# Side-chain replacements in a nanobody against a mouse PH domain

The target was the PH domain of mouse Pleckstrin homology domain-containing family F member 1.

Target sequence: VLLGEGVLTKECRKKAKPRIFFLFNDILVYGSIVLSKRKYRSQHIIPLEEVTLEPLPETLQAKNRWMIKTAKKSFVVSAASTTERQEWISHIEECVR

Starting nanobody, numbered sequentially along the chain: EVQLQASGGGLVQAGGSLRLSCAASGRDFILLASAWFRQAPGKEREFVTAINLIRGTTSYTDSVKGRFTISRDNAKNTVYLEMNSLKPEDTAVYYCATNVGSIFTSVSSLSAYNYWGQGTQVTVSS

Predicted starting complex, target first:
């Protein structure tokens, strides 16, 4: 069941990029967006049972960040506001026992 | 920082049609969803329709199903509301709204939207 969706900035090896995220009750799905057509491509599926969230320090250049730790690969995301960051963390934590 | 401009309202006889437009401008945001709400005098603002701008899915309040159609032109950052078979009960100020971030609540909720247009008056005479 889809619980929420939104755009977060994901840090990649070379640069940060926007990604669309979908939160379901048991998985987190994300992919890249083709901005001119408002579509997404390349889905990555993460079982929530493998997810741990880690807050990250705030700097003048890097705010509203946290790490999504998974069994395979961990990555950093950032939201547009403190409120959005808290909403994502709260809803993901509600799905992870 | 997204600004919404609603237009296309007016006076129309029952059974007529109108097309509303909601143009978005501003910085480089990805618009997640857009909706139309309406408010008749003395009443609360109520949900009419919404469109998810990524997935393209739509929803409508029951009283407008089959008569109203929401659509989008992503190249122009514009959302439209086609209103057909208009009734006096459709008279209201119509507001467009958009979300630029995340949605964890129903798209029919006022709280799902963080940017709002000024509204455009639709008046349907009998």
């Amino acid at each position: 069941v889809l619980l929420g969706e939104g755009v977060l900035t994901k840090e990649c090896r070379k640069k940060a990029k926007p990604r669309i995220f979908f939160l379901f009750n048991d998985i987190l799905v994300y992919g890249s967006i083709v901005l001119s057509k408002r579509k997404y491509r390349s889905q990555h599926i993460i079982p929530l049972e493998e997810v741990t969230l880690e807050p990250l320090p705030e700097t003048l250049q890097a705010k509203n960040r946290w790490m999504i730790k998974t069994a395979k690969k961990s990555f950093v995301v950032s939201a547009a506001s403190t409120t959005e960051r808290q909403e994502w963390i709260s809803h993901i934590e509600e799905c992870v026992r | 920082e997204v600004q919404l401009q609603a237009s296309g309202g007016g006076l129309v006889q029952a059974g007529g049609s109108l097309r509303l437009s909601c143009a978005a401008s501003g910085r480089d945001f990805i618009l997640l969803a857009s909706a139309w709400f309406r408010q008749a005098p003395g009443k609360e603002r109520e949900f009419v329709t919404a469109i998810n701008l990524i997935r393209g899915t739509t929803s409508y309040t029951d009283s407008v199903k089959g008569r109203f159609t929401i659509s989008r032109d992503n190249a122009k950052n514009t959302v439209y509301l086609e209103m057909n078979s208009l009734k006096p009960e459709d008279t209201a100020v119509y507001y467009c709204a958009t979300n630029v971030g995340s949605i964890f609540t129903s798209v029919s909720s006022l709280s799902a939207y963080n940017y709002w247009g000024q509204g455009t008056q639709v008046t349907v005479s009998s």

All structures and changes in binding described here were predicted by computation, and none was measured.

1. The first round tried R55V/G101N in the binder. R55, in CDR2, had formed a salt bridge with target E5, and G101, in CDR3, had paired backbone to backbone with target V7. With these replacements, the target was predicted to be held more weakly. V55 lay against target Y40 and N101 hydrogen-bonded to target E84, apparently poor compensation for the original interactions. The starting design remained the template.

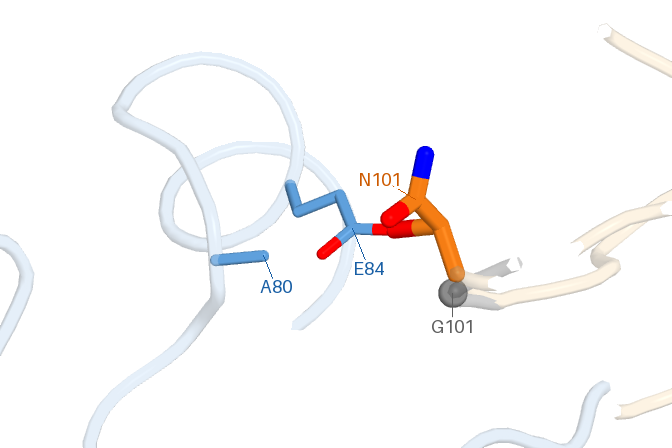
G101N near target A80 and E84, with the old side chain in gray, the new one in orange and target residues in blue. In every panel, a dashed line is a polar contact in that particular model; only those that persist from model to model count as bonds in the text.

2. L32T/G101L changed a CDR1 leucine resting on target E5 and the glycine bonded to target V7. The pair was expected to make the nanobody bind worse. T32 found no steady partner, and L101 leaned on target E84. Both side chains tried so far at 101 had come with loss of the backbone bond, suggesting that this loop conformation preferred glycine.

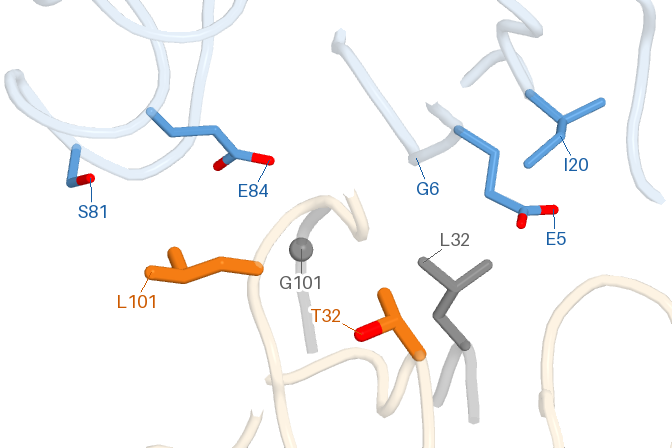
G101L and L32T, with target E5, G6, I20, S81 and E84.

3. In T57G/S102G/I103T, T57 had no steady contact, S102 had touched target W88 and made a backbone hydrogen bond to E84, and I103 had paired with the backbone of target E5. The combination badly hurt computed binding. No reliable pose emerged, though a more flexible, less hydrophobic CDR3 was a plausible cause.

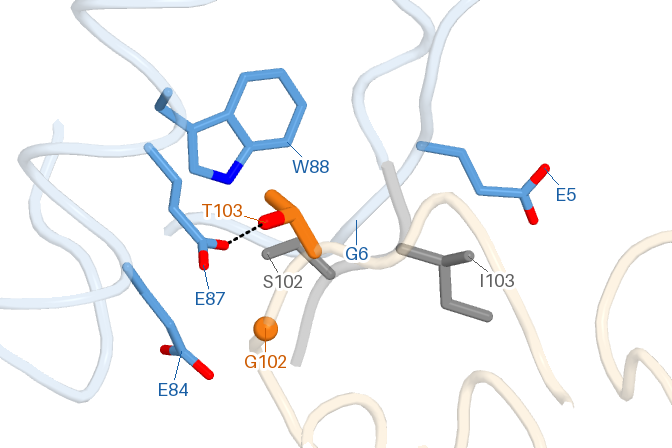
S102G and I103T beside target E5, G6, E84, E87 and W88.

4. S102Q/I103N/F104V replaced those same CDR3 residues along with F104, whose ring had nestled among target G4, E87, W88 and H91. The variant was predicted to be strongly affinity-lowering. It could not be placed with confidence. Valine may have been too small for that pocket, but its effect was not isolated.

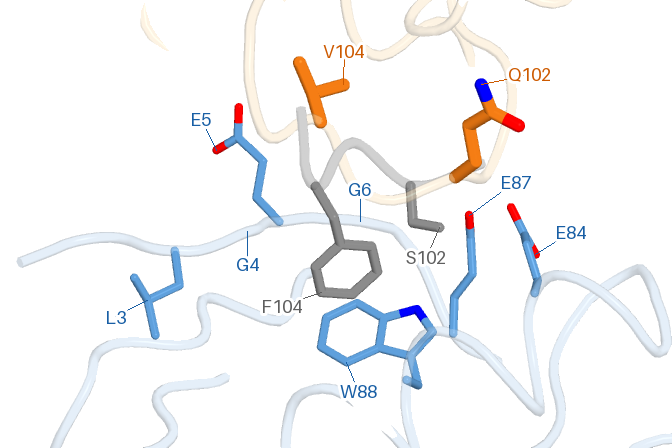
F104V and S102Q laid onto the template's pose, near target G4, E5, E84, E87 and W88.

5. I54F/F104L altered the CDR2 contact with target Y40 and the ring beside target W88 and H91. Were it adopted, the modelled hold on the target would be far weaker. The binding geometry was uncertain. Leucine kept position 104 hydrophobic, so perhaps the pocket needed a flat ring, or perhaps F54 was too bulky.

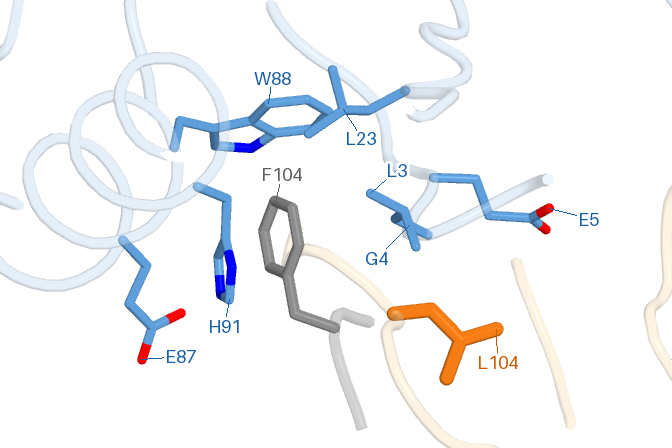
F104L among target G4, L23, E87, W88 and H91.

6. G101K/S102R put positive charges where the binder had met target V7, E84 and W88. The nanobody was predicted to bind far worse. No dependable complex was found despite the acidic target residues nearby, so any charge attraction was probably outweighed by the difficulty of fitting long side chains there.

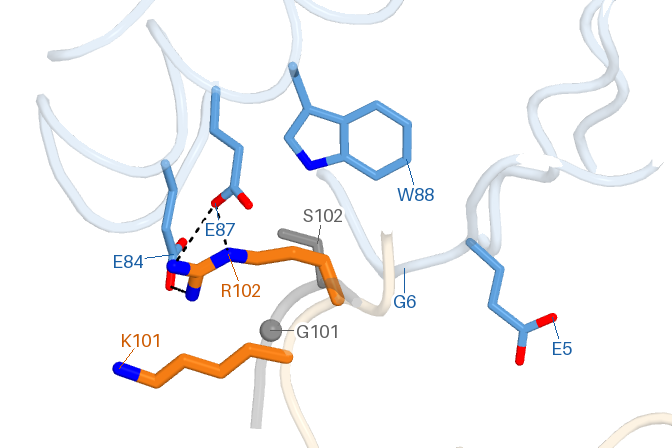
S102R and G101K, with target E5, E84, E87 and W88.

7. L31W/L53W enlarged two binder leucines that had only grazed target R38. This neither helped nor hurt predicted binding appreciably, and the template was kept. Although tryptophan can stack on arginine, these rings also just brushed R38, probably lying too far out to contribute.

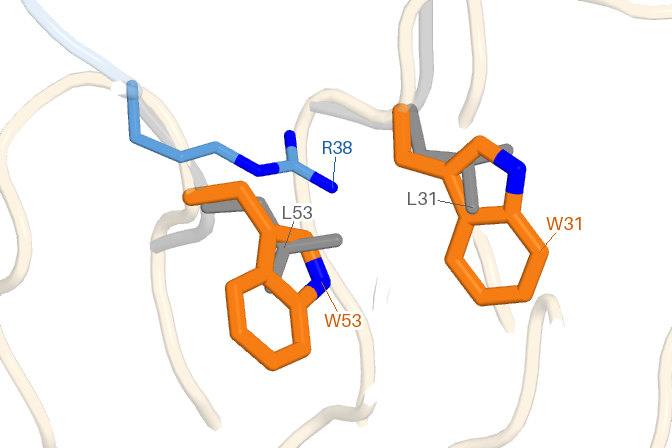
L53W and L31W near target R38.

8. L32Y/R55M/I103S changed binder residues that had all engaged target E5, through packing, a salt bridge and backbone pairing respectively. The variant was computed to be sharply affinity-lowering. It gave no trustworthy pose, and disturbing so much around one glutamate may have unseated the binder from that strand.

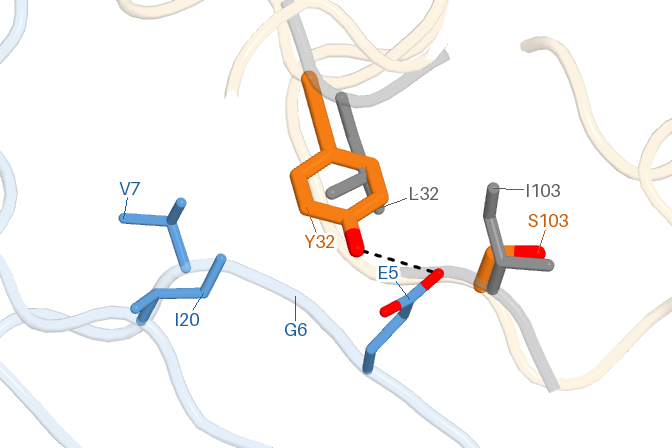
L32Y and I103S alongside target E5, G6, V7 and I20.

9. L31W/L32Y replaced the leucines skimming target R38 and resting on target E5. With this pair in place, a weaker hold on the target was expected. W31 had no steady contact. Y32 hydrogen-bonded to target E5 and reached G6 and I20, but binder N52 lost its own bond to E5. Since L31W had been tolerated in round 7, the tyrosine was the likelier cause.

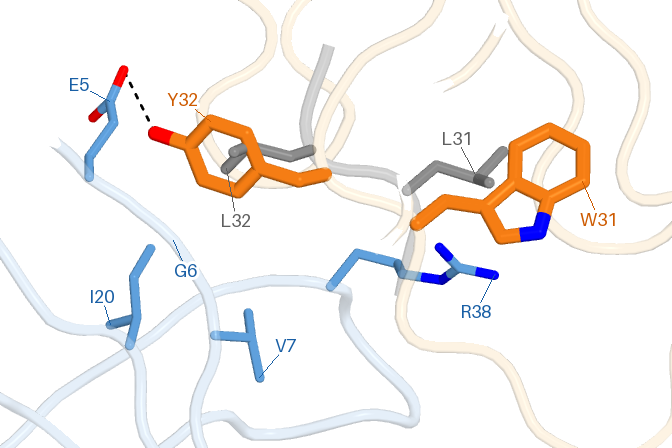
L32Y and L31W, with target E5, G6, I20 and R38.

10. L31I/R55Q/F104Y changed the binder's glancing contact with target R38, its salt bridge to E5 and its ring against W88. These replacements made it bind much worse in the prediction. Without a credible pose, the lost charge could not be told apart from the added hydroxyl or the change at 31.

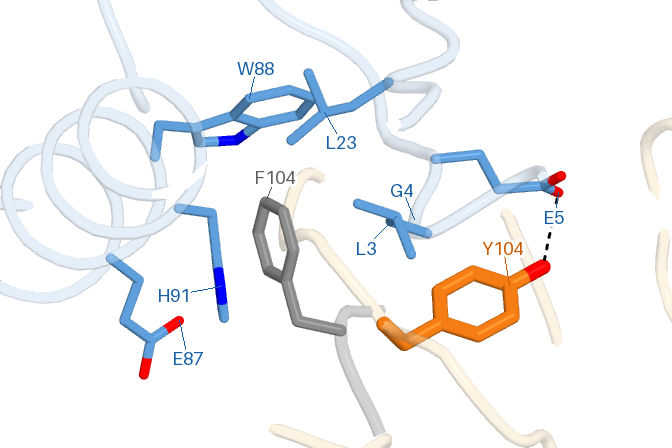
F104Y surrounded by target G4, L23, E87, W88 and H91.

11. In L32A/A33T/I103T, binder L32 and I103 had both touched target E5, while A33 had no steady partner. The set greatly hurt modelled binding. Its placement was unresolved. Every variant with a polar residue at 103 had fared badly, hinting at a need for hydrophobic bulk, though each carried other replacements.

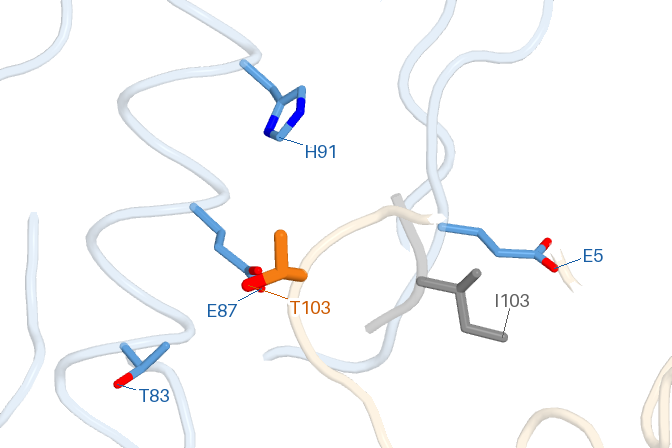
I103T laid onto the template's pose, near target E5, T83, E87 and H91.

12. L31Y/N52Y/I103F introduced rings where L31 had grazed target R38, N52 had hydrogen-bonded to target E5, and I103 had paired with the E5 backbone. The variant was predicted to be affinity-enhancing and became the template. Y31 lay against target R38, while Y52 made only marginal contact. F103 packed among target G4, E5, E84, E87, W88 and H91, with a backbone hydrogen bond to E84. This was largely the site F104 had used, suggesting that CDR3 had slipped by one residue. Binder L32 gained target G6, V7 and I20. The broader packing probably outweighed the loss of the R55 salt bridge, but no replacement could be credited alone.

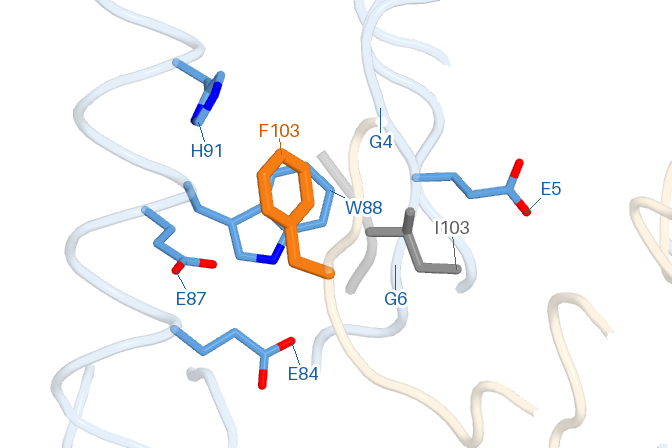
I103F among target G4, E5, E84, E87, W88 and H91.

13. Y31L/L32F/Y52N reverted the tyrosines lying on target R38 and skimming L2 and E5, and enlarged the leucine on target G6, V7 and I20. If adopted, it was expected to loosen the hold on the target greatly. No convincing pose remained. F32 may have crowded the strand, or the tyrosines may have supported the new arrangement.

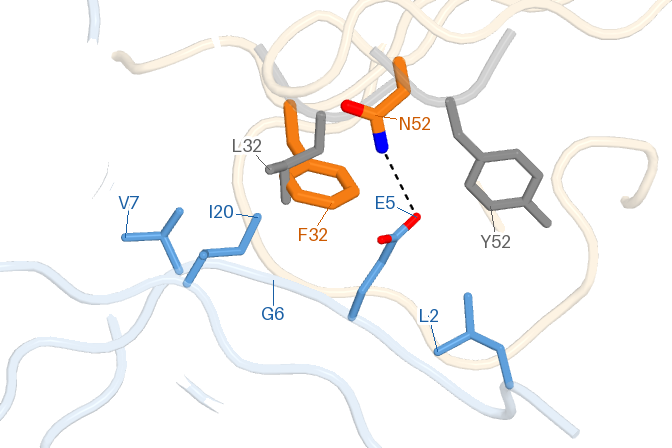
L32F and Y52N, with target L2, E5, G6, V7 and I20.

14. In I54T/S102T/T105S, I54 had covered target I20 and Y40, S102 had brushed target E5, G6 and E84, and T105 had rested on target L3 and H91. The nanobody was computed to bind far worse. T54 hydrogen-bonded to target Y40, T102 to target E84, and the R55 salt bridge returned. However, binder positions 32 and 54 both let go of target I20, S105 made little contact, and F103 lost target E84. Polar contacts seemed a poor exchange for packing.

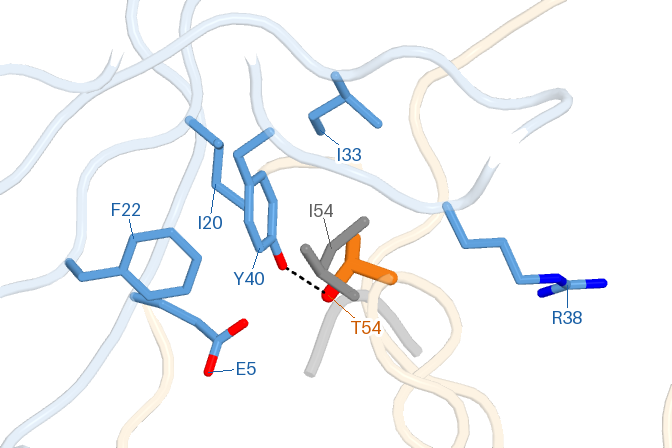
I54T near target I20, F22, I33 and Y40.

15. L32N/Y52E/S102R replaced the leucine on target G6, V7 and I20 and two residues lightly touching target E5. It severely hurt predicted binding. In a shifted pose, R102 formed salt bridges with target E84 and E87, but N32 kept only V7, and E52 sat close to the like charge of target E5. Repulsion and lost hydrophobic cover probably outweighed the new ion pairs.

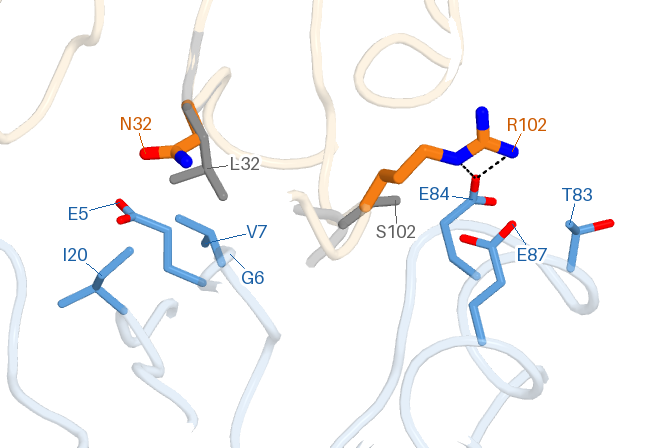
L32N and S102R, with the template laid onto the new pose, near target V7, I20, E84 and E87.

16. F29H/F103Y changed a CDR1 residue without steady contact and the ring in the pocket at target W88 and H91. The variant was modelled as affinity-enhancing and became the template. Y103 kept the ring's packing partners and hydrogen-bonded to target H91, and binder I54 gained target F22, although the backbone bonds to target V7 and E84 disappeared. H29 only grazed target R38, making the new hydroxyl the likelier explanation, though it was not tested alone.

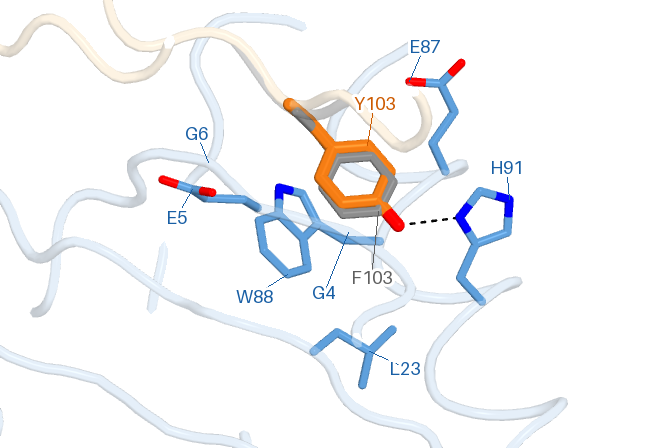
F103Y beside target G4, E5, E87, W88 and H91.

17. In I30L/Y52N/I54Y, I30 had sat on target V7, I20 and I33, Y52 had skimmed target L2 and E5, and I54 had covered target I20, F22 and Y40. With these changes, the target was predicted to be held far more weakly. The pose moved and N52 bonded to target E5, but L30 and L32 both lacked contact with target I20, and Y54 left F22 and Y40 for I33 and R38. The isoleucines probably fitted this hydrophobic surface better.

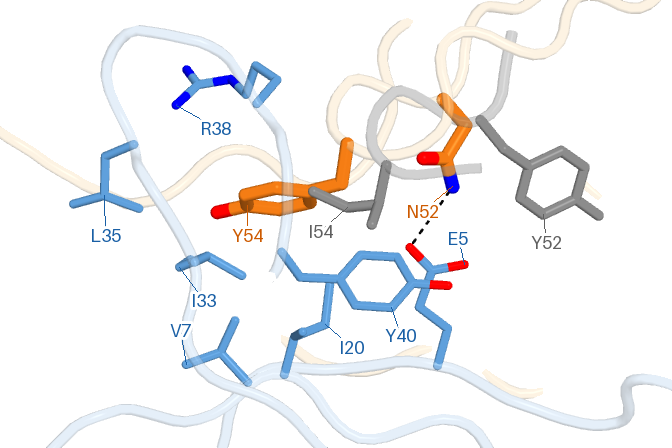
I54Y and Y52N, with target E5, I20, I33, R38 and Y40.

18. L32V/Y103V/F104Y changed the leucine on target G6, V7 and I20, the tyrosine bonded to target H91, and F104, which by now paired with the backbone of target E5. The nanobody was expected to bind much worse. The pose shifted and CDR3 resumed its original register, with V103 on the E5 backbone and Y104 in the pocket, hydrogen-bonded to target W88. V32 reached only target E5. Filling the pocket from 104 apparently could not offset the packing lost elsewhere.

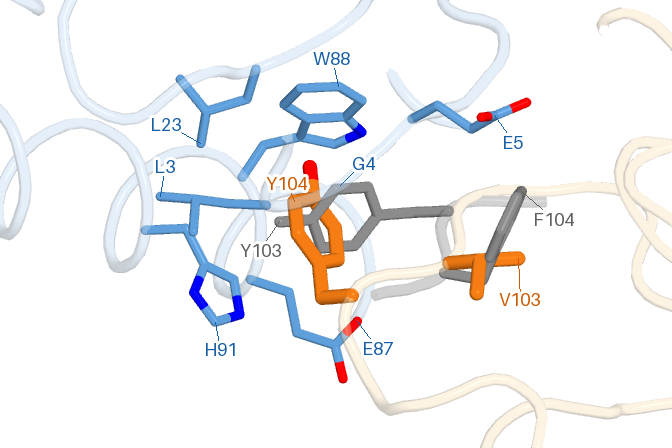
Y103V and F104Y among target G4, E5, E87, W88 and H91.

19. Y31L/Y52N/Y103L removed the tyrosines lying on target R38, skimming E5 and filling the pocket. This hurt computed binding. The binder shifted, with N52 and the L103 backbone bonding to target E5, while L31 had no steady contact and I30 and L32 came off target I20. As in round 18, an aliphatic residue at 103 accompanied the old register, suggesting that a ring there maintained the new one.

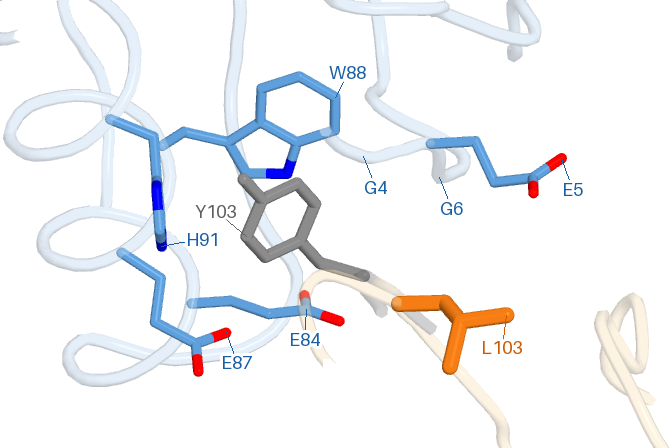
Y103L near target G4, E5, E84, E87, W88 and H91.

The best design came from round 16. It carried F29H/L31Y/N52Y/I103Y relative to the start and was predicted to bind far better, through a confidently modelled interface.

Final sequence: EVQLQASGGGLVQAGGSLRLSCAASGRDHIYLASAWFRQAPGKEREFVTAIYLIRGTTSYTDSVKGRFTISRDNAKNTVYLEMNSLKPEDTAVYYCATNVGSYFTSVSSLSAYNYWGQGTQVTVSS

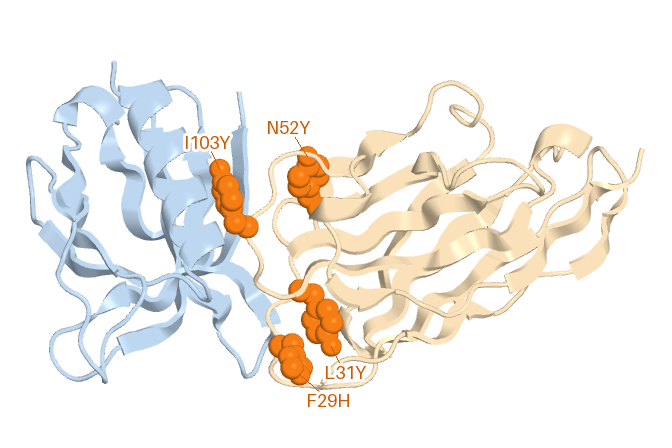
The whole final complex, with the target in pale blue, the binder in pale orange and side chains differing from the start as orange spheres.

The predictions favored an aromatic residue at binder position 103, with tyrosine in the best design, seated between the target strand at G4 and E5 and the helix bearing E84, E87, W88 and H91. Beside it, binder F104 paired with the backbone of target E5, and T105 rested on target L3. They also favored aliphatic side chains at binder I30, L32 and I54, together covering target V7, I20, F22, I33 and Y40. At the edge, binder Y31 and framework N77 engaged target R38, while R55 lay on target F22 without its original salt bridge. Binder H29 and Y52 touched too little for their contacts to establish a role.

The predictions disfavored variants with small or polar residues at 103, replacements of G101 or F104, anything tried in place of L32 or I54, or an acidic residue beside target E5, although all these were tested in combinations. New hydrogen bonds and salt bridges repeatedly failed to rescue designs that gave up hydrophobic packing, whereas the best design added its hydrogen bond from a ring that was already well seated.